Biochemist: The target is a bacterial response regulator: MITRAIEILLVEDNPGDARLTLEAFKEGKVINNVTVVRDGVEAMAYLRRQQPYSEAKHPDIILLDLNLPRKDGREVLAEIKSDEHLRQIPVVVLTTSTAEEDIARAYSSHANCYISKPVDLEQFLRVASSIESFWLNFVKLPHGAVDV

The starting minibinder is: SNRERMLREFIRFLIEILEQIIDQIDNGALDDEELRNLLVAARESLQGMLETGEISYDDIGYAITIIIVGLYALYKAYRAAQ

Backbone model:
């Protein structure tokens, strides 16, 4: 049985990327709850449960874009990691990797891979949706009494 | 039972996906140690379920969440390289 959703705080100024993330997680709402904030000031208000976020749930994961207006994402990261109550939350940085072009190109897909390289938009959305849909349908299937 | 078999096969499938994401990170598609640690922990949790037979639906949901996060991070890295 799923007992609670995983709380994700997405700190993302780009509305297209925010919509993309929400689209990828939308079928898994029982598994995940995504809250979007659009700048570093808003992110810190949310994390500290300051108005209007006094009822905010503590995130299990933070997805952080470093290129944010008003408060730089690097400042947000530093504040999170210096706070006794926030530093334990994993922060996944979403801004540009400096991965070298040659390394990315040299790692081509293998014949038996479920995930080809590179991970493009269609693959990301399709795989995310397929996994979420299967799991949600599986947990709804009737089984003999309580089956865990 | 068929339900137990379906669940174990799904867990194995999630483990393979996690391994492929970790492999892409290890081969330089993305440099994010904290994400890699989350992916490894999720894989170990799923592996433990197969080994012990003690299945946690909440931990499966967490692993699915980490997979989607990992795929999104790889996608953003790919897009940034374009």
């Amino acid at each position: 049985m799923i007992t609670r959703a995983i709380e994700i705080l997405l700190v993302e100024d780009n509305p297209g990327d925010a919509r993309l993330t929400l689209e990828a997680f939308k079928e898994g709402k029982v598994i995940n709850n995504v809250t979007v904030v659009r700048d570093g000031v808003e992110a810190m208000a949310y994390l500290r449960r300051q108005q209007p976020y006094s009822e905010a749930k503590h995130p299990d994961i933070i997805l952080l874009d470093l290129n944010l207006p008003r408060k730089d994402g690097r400042e947000v990261l530093a504040e999170i990691k210096s706070d006794e109550h926030l530093r334990q939350i994993p922060v996944v940085v979403l801004t540009t990797s400096t991965a070298e072009e040659d390394i990315a190109r040299a790692y081509s897909s293998h014949a038996n891979c479920y995930i080809s390289k590179p991970v493009d938009l269609e693959q990301f959305l399709r795989v995310a949706s397929s996994i979420e849909s299967f799991w949600l349908n599986f947990v709804k299937l009737p089984h003999g009494a309580v089956d865990v | 039972s068929n339900r137990e078999r379906m669940l174990r096969e799904f867990i194995r499938f999630l483990i393979e996906i996690l391994e492929q994401i970790i492999d892409q990170i290890d081969n330089g598609a993305l440099d994010d140690e904290e994400l890699r640690n989350l992916l490894v922990a999720a894989r170990e949790s799923l592996q433990g379920m197969l080994e012990t037979g003690e299945i946690s639906y909440d931990d499966i949901g967490y692993a699915i969440t980490i997979i989607i996060v990992g795929l999104y991070a790889l996608y953003k890295a790919y897009r940034a390289a374009q």

Structural biologist: Every structure here, and every gain, loss or tie, is computed rather than measured.

Biochemist: What does swapping the binder's Gln20 to Glu, Asp23 to Glu and Ile64 to Met do to the complex?

Structural biologist: It is predicted to strengthen it, and this variant becomes the template for further swaps. In helix 1, Glu20 keeps the backbone hydrogen bonds to target Tyr114 and Ile115, while Glu23 leaves target Tyr107. In helix 3, Met64 additionally reaches target Val30. No one swap can take the credit.

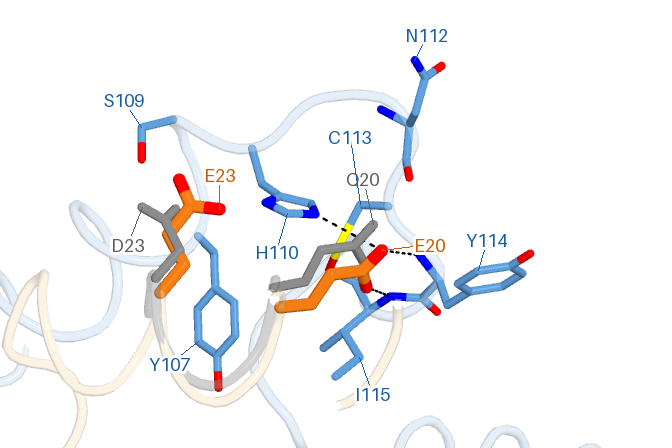
Gln20 to Glu and Asp23 to Glu near target Tyr107 and Tyr114, with old side chains gray, new ones orange and target residues blue. Each close-up shows one of several predicted models, with close polar atoms joined by dashes; only those that persist from model to model count as bonds in the text.

Biochemist: Should Met6 to Glu with Gln24 to Ile be avoided?

Structural biologist: No, predicted binding improves greatly, making this the template. In helix 1, Glu6 gives up target Leu141, while Ile24 trades a hydrogen bond to target Tyr107 for packing against both Tyr107 and Ile115. That patch plausibly suits a nonpolar side chain.

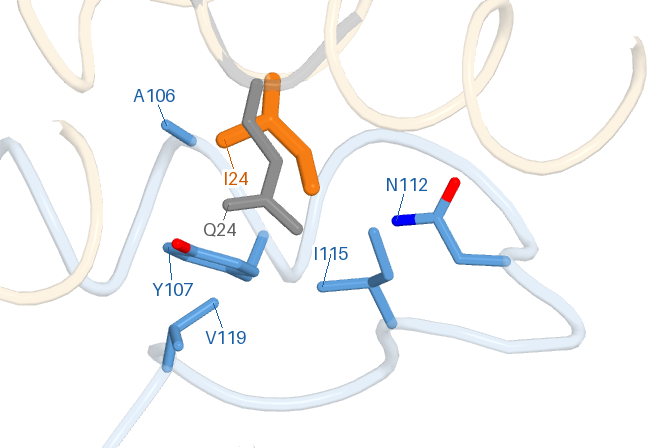
Gln24 to Ile beside target Tyr107 and Ile115.

Biochemist: With Glu34 to Met and Ala73 to Arg, would the binder hold on more firmly?

Structural biologist: No, far less firmly in the prediction, which finds no reliable bound arrangement. Methionine cannot keep the salt bridge from helix 2 to target Lys81, and arginine may crowd target Leu94, which Ala73 only grazes. The template stands.

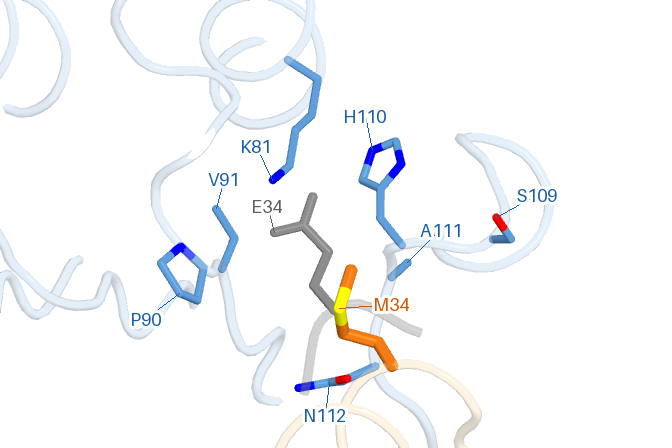
Glu34 to Met near target Lys81 and Val91.

Biochemist: How do Leu7 to Gly and Asp32 to Ser affect the complex?

Structural biologist: They are predicted to weaken it sharply. Gly7 loses leucine's packing against target Trp135 and Phe138 and may loosen helix 1. In the binder's loop, Ser32 loses the hydrogen bond to the backbone of target Val93. Either loss could matter.

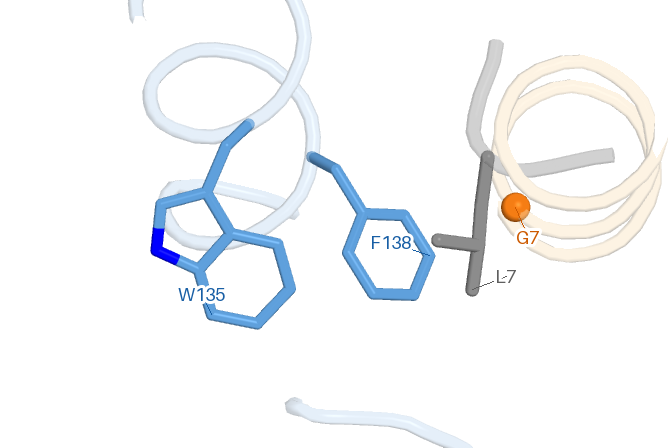
Leu7 to Gly beside target Trp135 and Phe138.

Biochemist: Should one avoid Met64 to Phe with Leu71 to Trp?

Structural biologist: Yes, predicted binding drops steeply, and the binder cannot be placed with confidence. In the template, Met64 lies against target Ile131 and Trp135, and Leu71 against target Phe124 and Val127. Large rings may not fit between helix 3 and this hydrophobic surface.

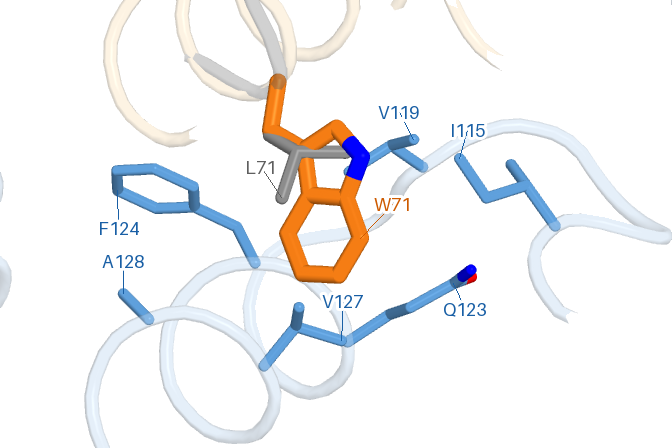
Leu71 to Trp, overlaid on the template's pose, near target Phe124 and Val127.

Biochemist: Would Phe10 to Leu and Asp58 to Leu give a firmer hold?

Structural biologist: No, a far weaker one is expected, with no convincing placement. The template's Phe10 nestles against target Ile131, Phe134 and Trp135, a space leucine may fill poorly. Its Asp58 hydrogen-bonds to target Thr3, which a leucine side chain cannot do.

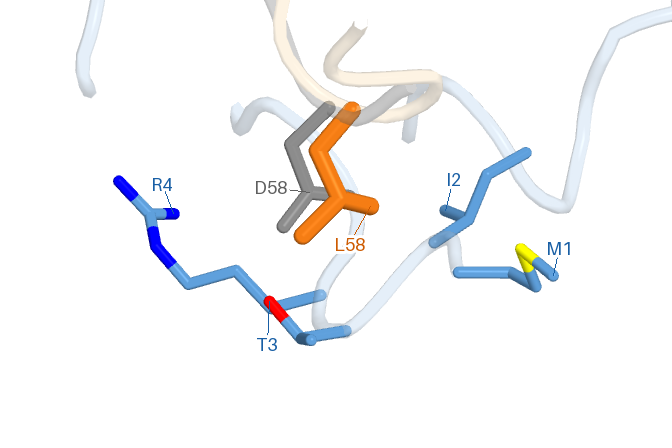
Asp58 to Leu, overlaid on the template's pose, near target Ile2 and Thr3.

Biochemist: What do Arg3 to Lys and Glu6 to Met do to binding?

Structural biologist: Nothing notable is predicted, so the template stays. Lys3 moves a backbone hydrogen bond from target Phe138 to Leu141, and Met6 rests against both, plus target Phe134. Binder Leu7 and Ile60 lose contact with target Trp135, perhaps offsetting that gain.

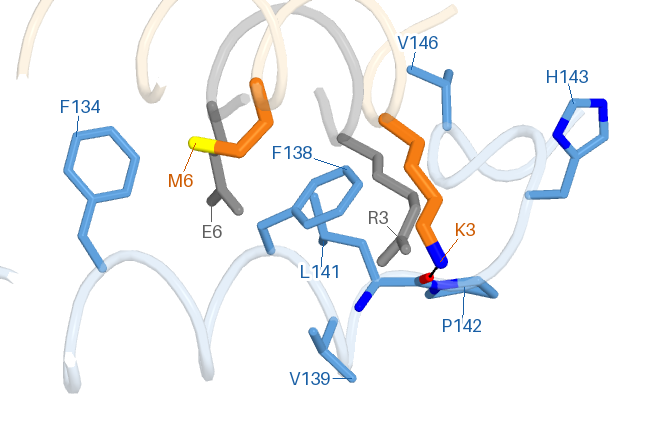
Arg3 to Lys and Glu6 to Met near target Phe134, Phe138 and Leu141.

Biochemist: Is Glu6 to Asp with Ile21 to Asn something to avoid?

Structural biologist: Not necessarily; it is computed to be neutral, though it is not kept. Either acid at binder position 6 only skims the target. Asn21 largely lets go of target Ile115, but binder Glu20 and Leu71 pick up that residue, which may compensate.

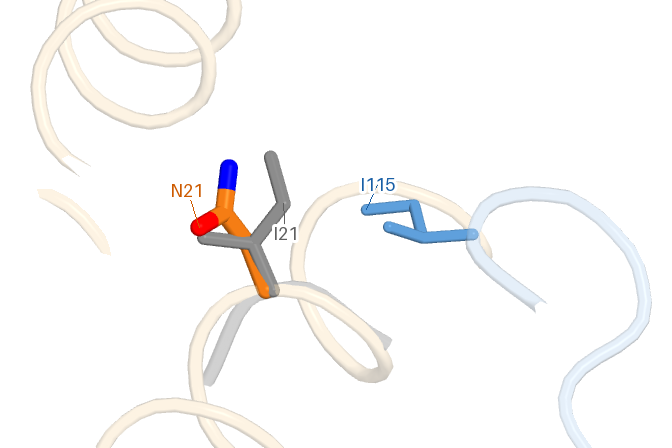
Ile21 to Asn beside target Ile115.

Biochemist: Would the binder grip more firmly with Arg3 to Ala and Phe13 to Arg?

Structural biologist: No, the modelled grip is much weaker, and the binder shifts. Ala3 loses the hydrogen bond to the backbone of target Phe138. Arg13 gives up the ring's packing against target Tyr114, and binder Glu16 loses that tyrosine too, so helix 1 seems to slip at two anchors.

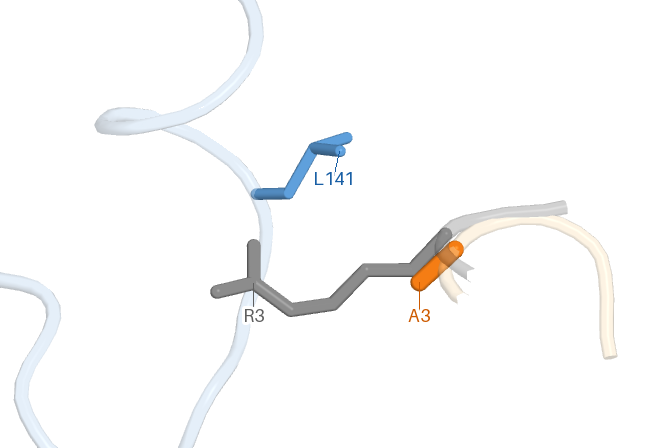
Arg3 to Ala near target Leu141, with the old binder overlaid on the new pose.

Biochemist: What happens to the complex with Tyr57 to Phe, Thr65 to Leu and Leu71 to Met?

Structural biologist: It is predicted to weaken greatly. Leu65 and Met71 actually touch more of the target, but Phe57 loses target Met1 and Val139, and binder Asp58 loses a hydrogen bond to target Thr3. Extra hydrophobic contact along helix 3 apparently does not guarantee a better fit.

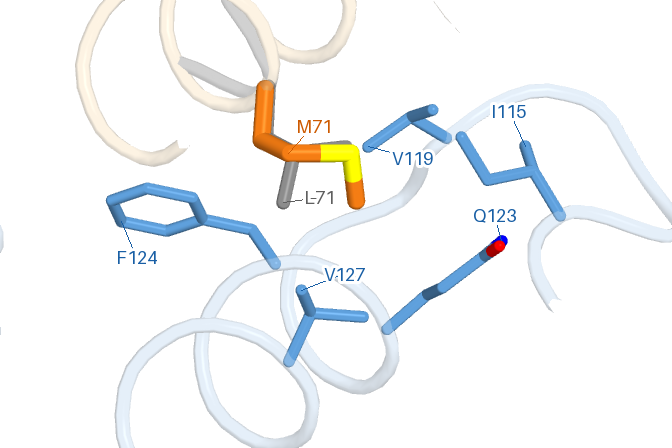
Leu71 to Met among target Ile115, Phe124 and Val127.

Biochemist: Should Leu7 to Tyr with Lys76 to Arg be avoided?

Structural biologist: Yes, computed binding falls sharply, leaving no trustworthy structure. The template's Lys76 forms salt bridges with target Glu12, Asp17 and Asp65. Arginine keeps the charge, but its broader tip may not fit that cluster. Alternatively, Tyr7 may be too bulky beside target Trp135 and Phe138.

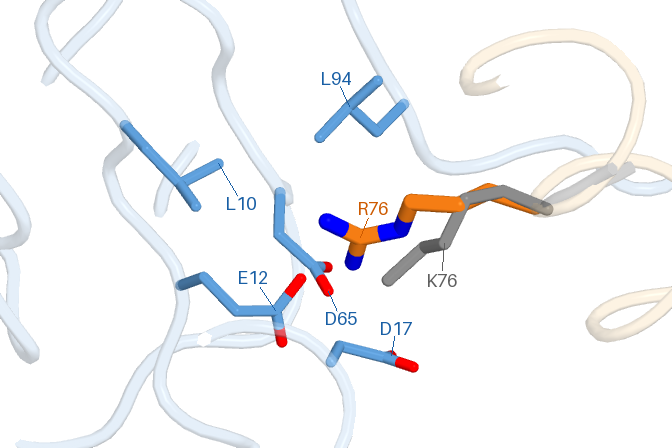
Lys76 to Arg, overlaid on the template's pose, near target Glu12, Asp17 and Asp65.

Biochemist: With Met64 to Ile and Arg79 to Lys, would the binder hold more firmly?

Structural biologist: Yes, more firmly by prediction, and this variant becomes the template. The restored Ile64 keeps target Ile131 and Trp135 but drops Glu132, while Lys79 preserves the salt bridge to target Asp17. These similar contacts do not explain the gain.

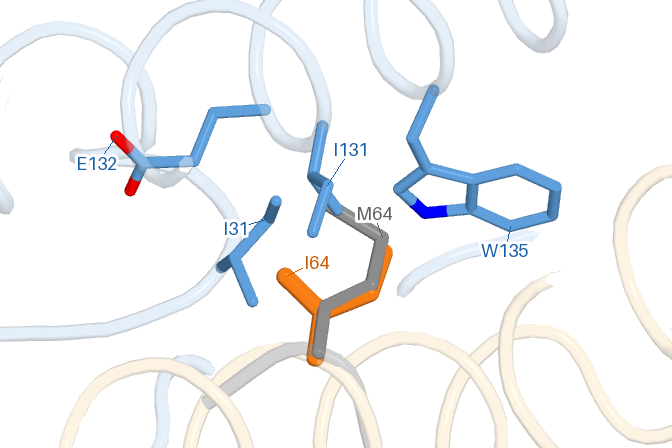
Met64 to Ile beside target Ile131 and Trp135.

Biochemist: What do Ile24 to Phe and Asn27 to Phe do to the complex's strength?

Structural biologist: They lower it in the prediction. Phe24 still meets target Tyr107 and Ile115 but exchanges His110 for Ala106. Phe27 loses asparagine's hydrogen bond to target Ser109. That loss, or crowding at the end of helix 1, may be responsible.

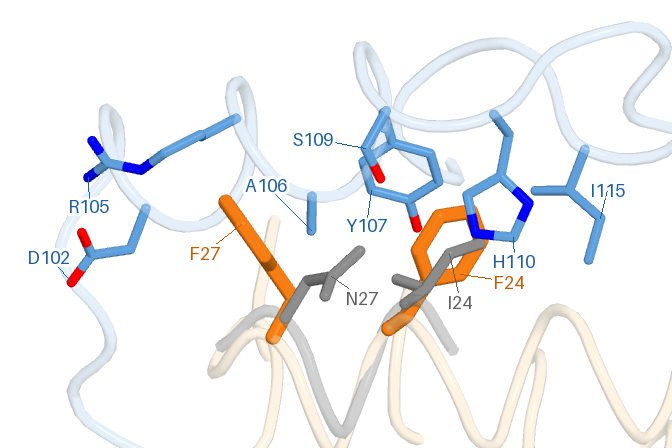
Ile24 to Phe and Asn27 to Phe near target Ala106, Tyr107 and Ser109.

Biochemist: Should one steer clear of Ser1 to Phe with Leu74 to Ala?

Structural biologist: Yes, binding is expected to drop. At the binder's tip, Phe1 loses serine's contact with target Asp147 and finds no lasting partner. Ala74 still touches target Val119, but probably covers it less well than leucine.

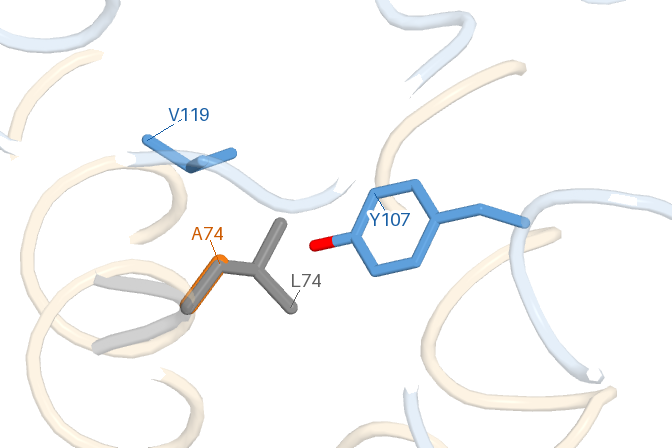
Leu74 to Ala near target Tyr107 and Val119.

Biochemist: Would Val69 to Ile and Tyr75 to Phe tighten the hold?

Structural biologist: No, the predicted hold is about the same, and the template is unchanged. Both keep their partners, with Ile69 adding target Ile61 and Phe75 adding target Leu20. The tyrosine's hydroxyl therefore looks dispensable.

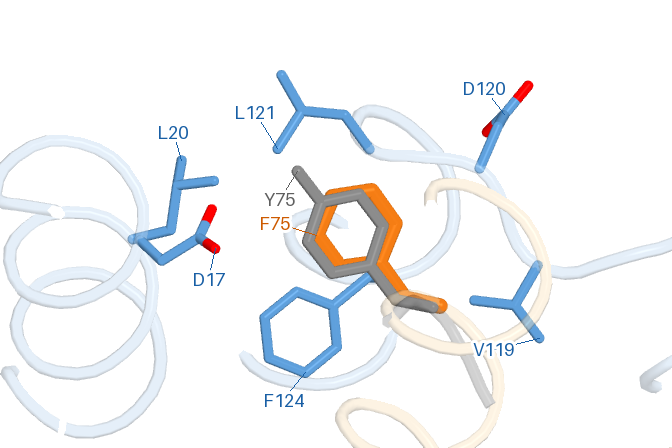
Tyr75 to Phe near target Leu20, Asp120 and Leu121.

Biochemist: How do Leu7 to Asp, Asp58 to Asn and Ala80 to Val affect binding?

Structural biologist: They are predicted to weaken it greatly. Asp7 loses target Trp135 and puts a charge against target Phe138, which is probably unfavorable. Asn58, despite its similar shape, loses the hydrogen bonds to target Thr3. Binder position 80 merely brushes target Thr96 either way.

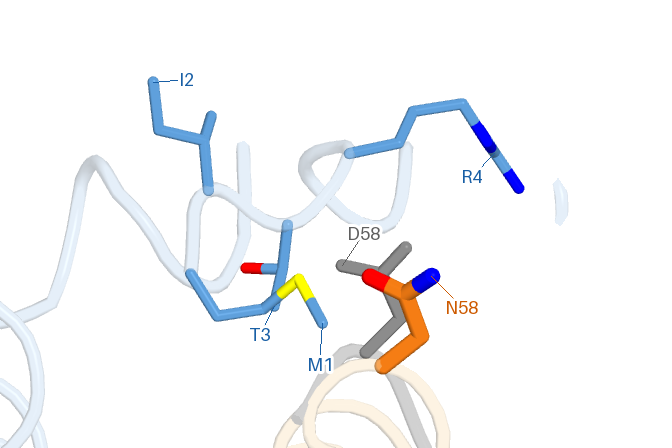
Asp58 to Asn near target Ile2, Thr3 and Arg4.

Biochemist: Should Arg3 to Thr with Thr65 to Lys be avoided?

Structural biologist: Yes, modelled binding drops a long way. Thr3 still touches target Phe138 but loses the backbone hydrogen bond. Lys65 gains one to target Ile31, yet brings a charge against nonpolar target Ile6 and Phe25, a likely cost. Binder Glu16 and Glu20 also lose hydrogen bonds to target Tyr114.

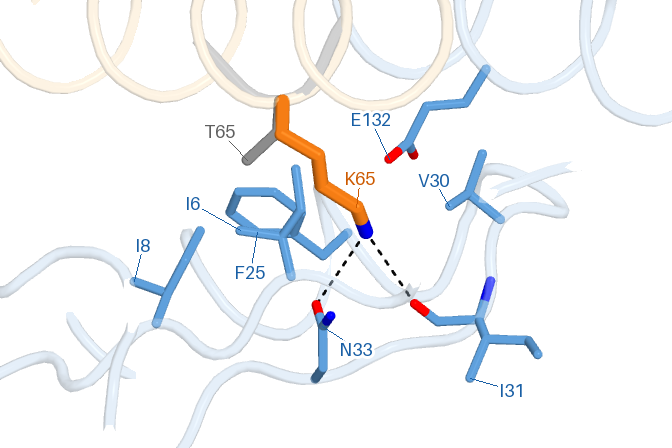
Thr65 to Lys among target Ile6, Phe25 and Ile31.

Biochemist: Which design comes out best overall?

Structural biologist: The one carrying Met6 to Glu, Gln20 to Glu, Asp23 to Glu, Gln24 to Ile and Arg79 to Lys. It is predicted to bind far better than the start, with a confidently modelled interface: SNRERELREFIRFLIEILEEIIEIIDNGALDDEELRNLLVAARESLQGMLETGEISYDDIGYAITIIIVGLYALYKAYKAAQ

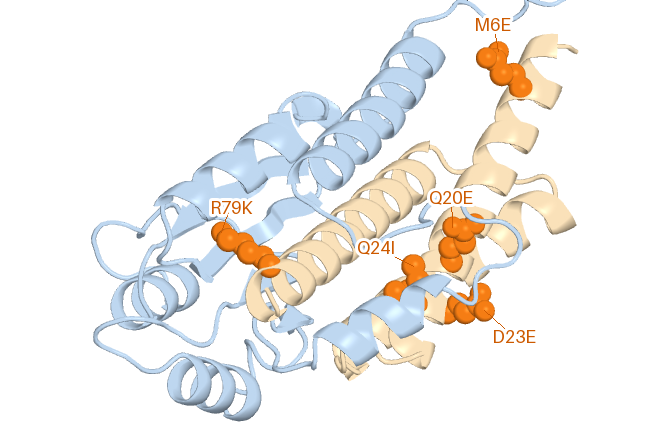
The final complex, with the target pale blue, the binder pale orange and side chains that differ from the start as orange spheres.

Biochemist: So what does this target want from a binder?

Structural biologist: The swaps come in groups, so each position's role is an inference. On helix 1, the predictions favor hydrophobic Leu7 and Phe10 against the aromatic patch around target Trp135, Phe13 against target Tyr114, and Ile24 against target Tyr107 and Ile115. A long basic residue at binder position 3 and Glu20 supply hydrogen bonds to the target's backbone, while binder positions 6 and 21 look tolerant.

On helix 3, they favor moderately sized Ile64, Thr65 and Leu71 against the target's hydrophobic face, with Tyr57 beside target Trp135 and some freedom at binder positions 69 and 75. They also favor keeping the binder's polar anchors: Asp32 to target Val93, Glu34 to target Lys81, Asp58 to target Thr3, and Lys76 and Lys79 at the acidic cluster around target Asp17. They disfavor variants that remove those anchors, put charges on nonpolar patches, or replace well-packed aliphatic side chains with large rings.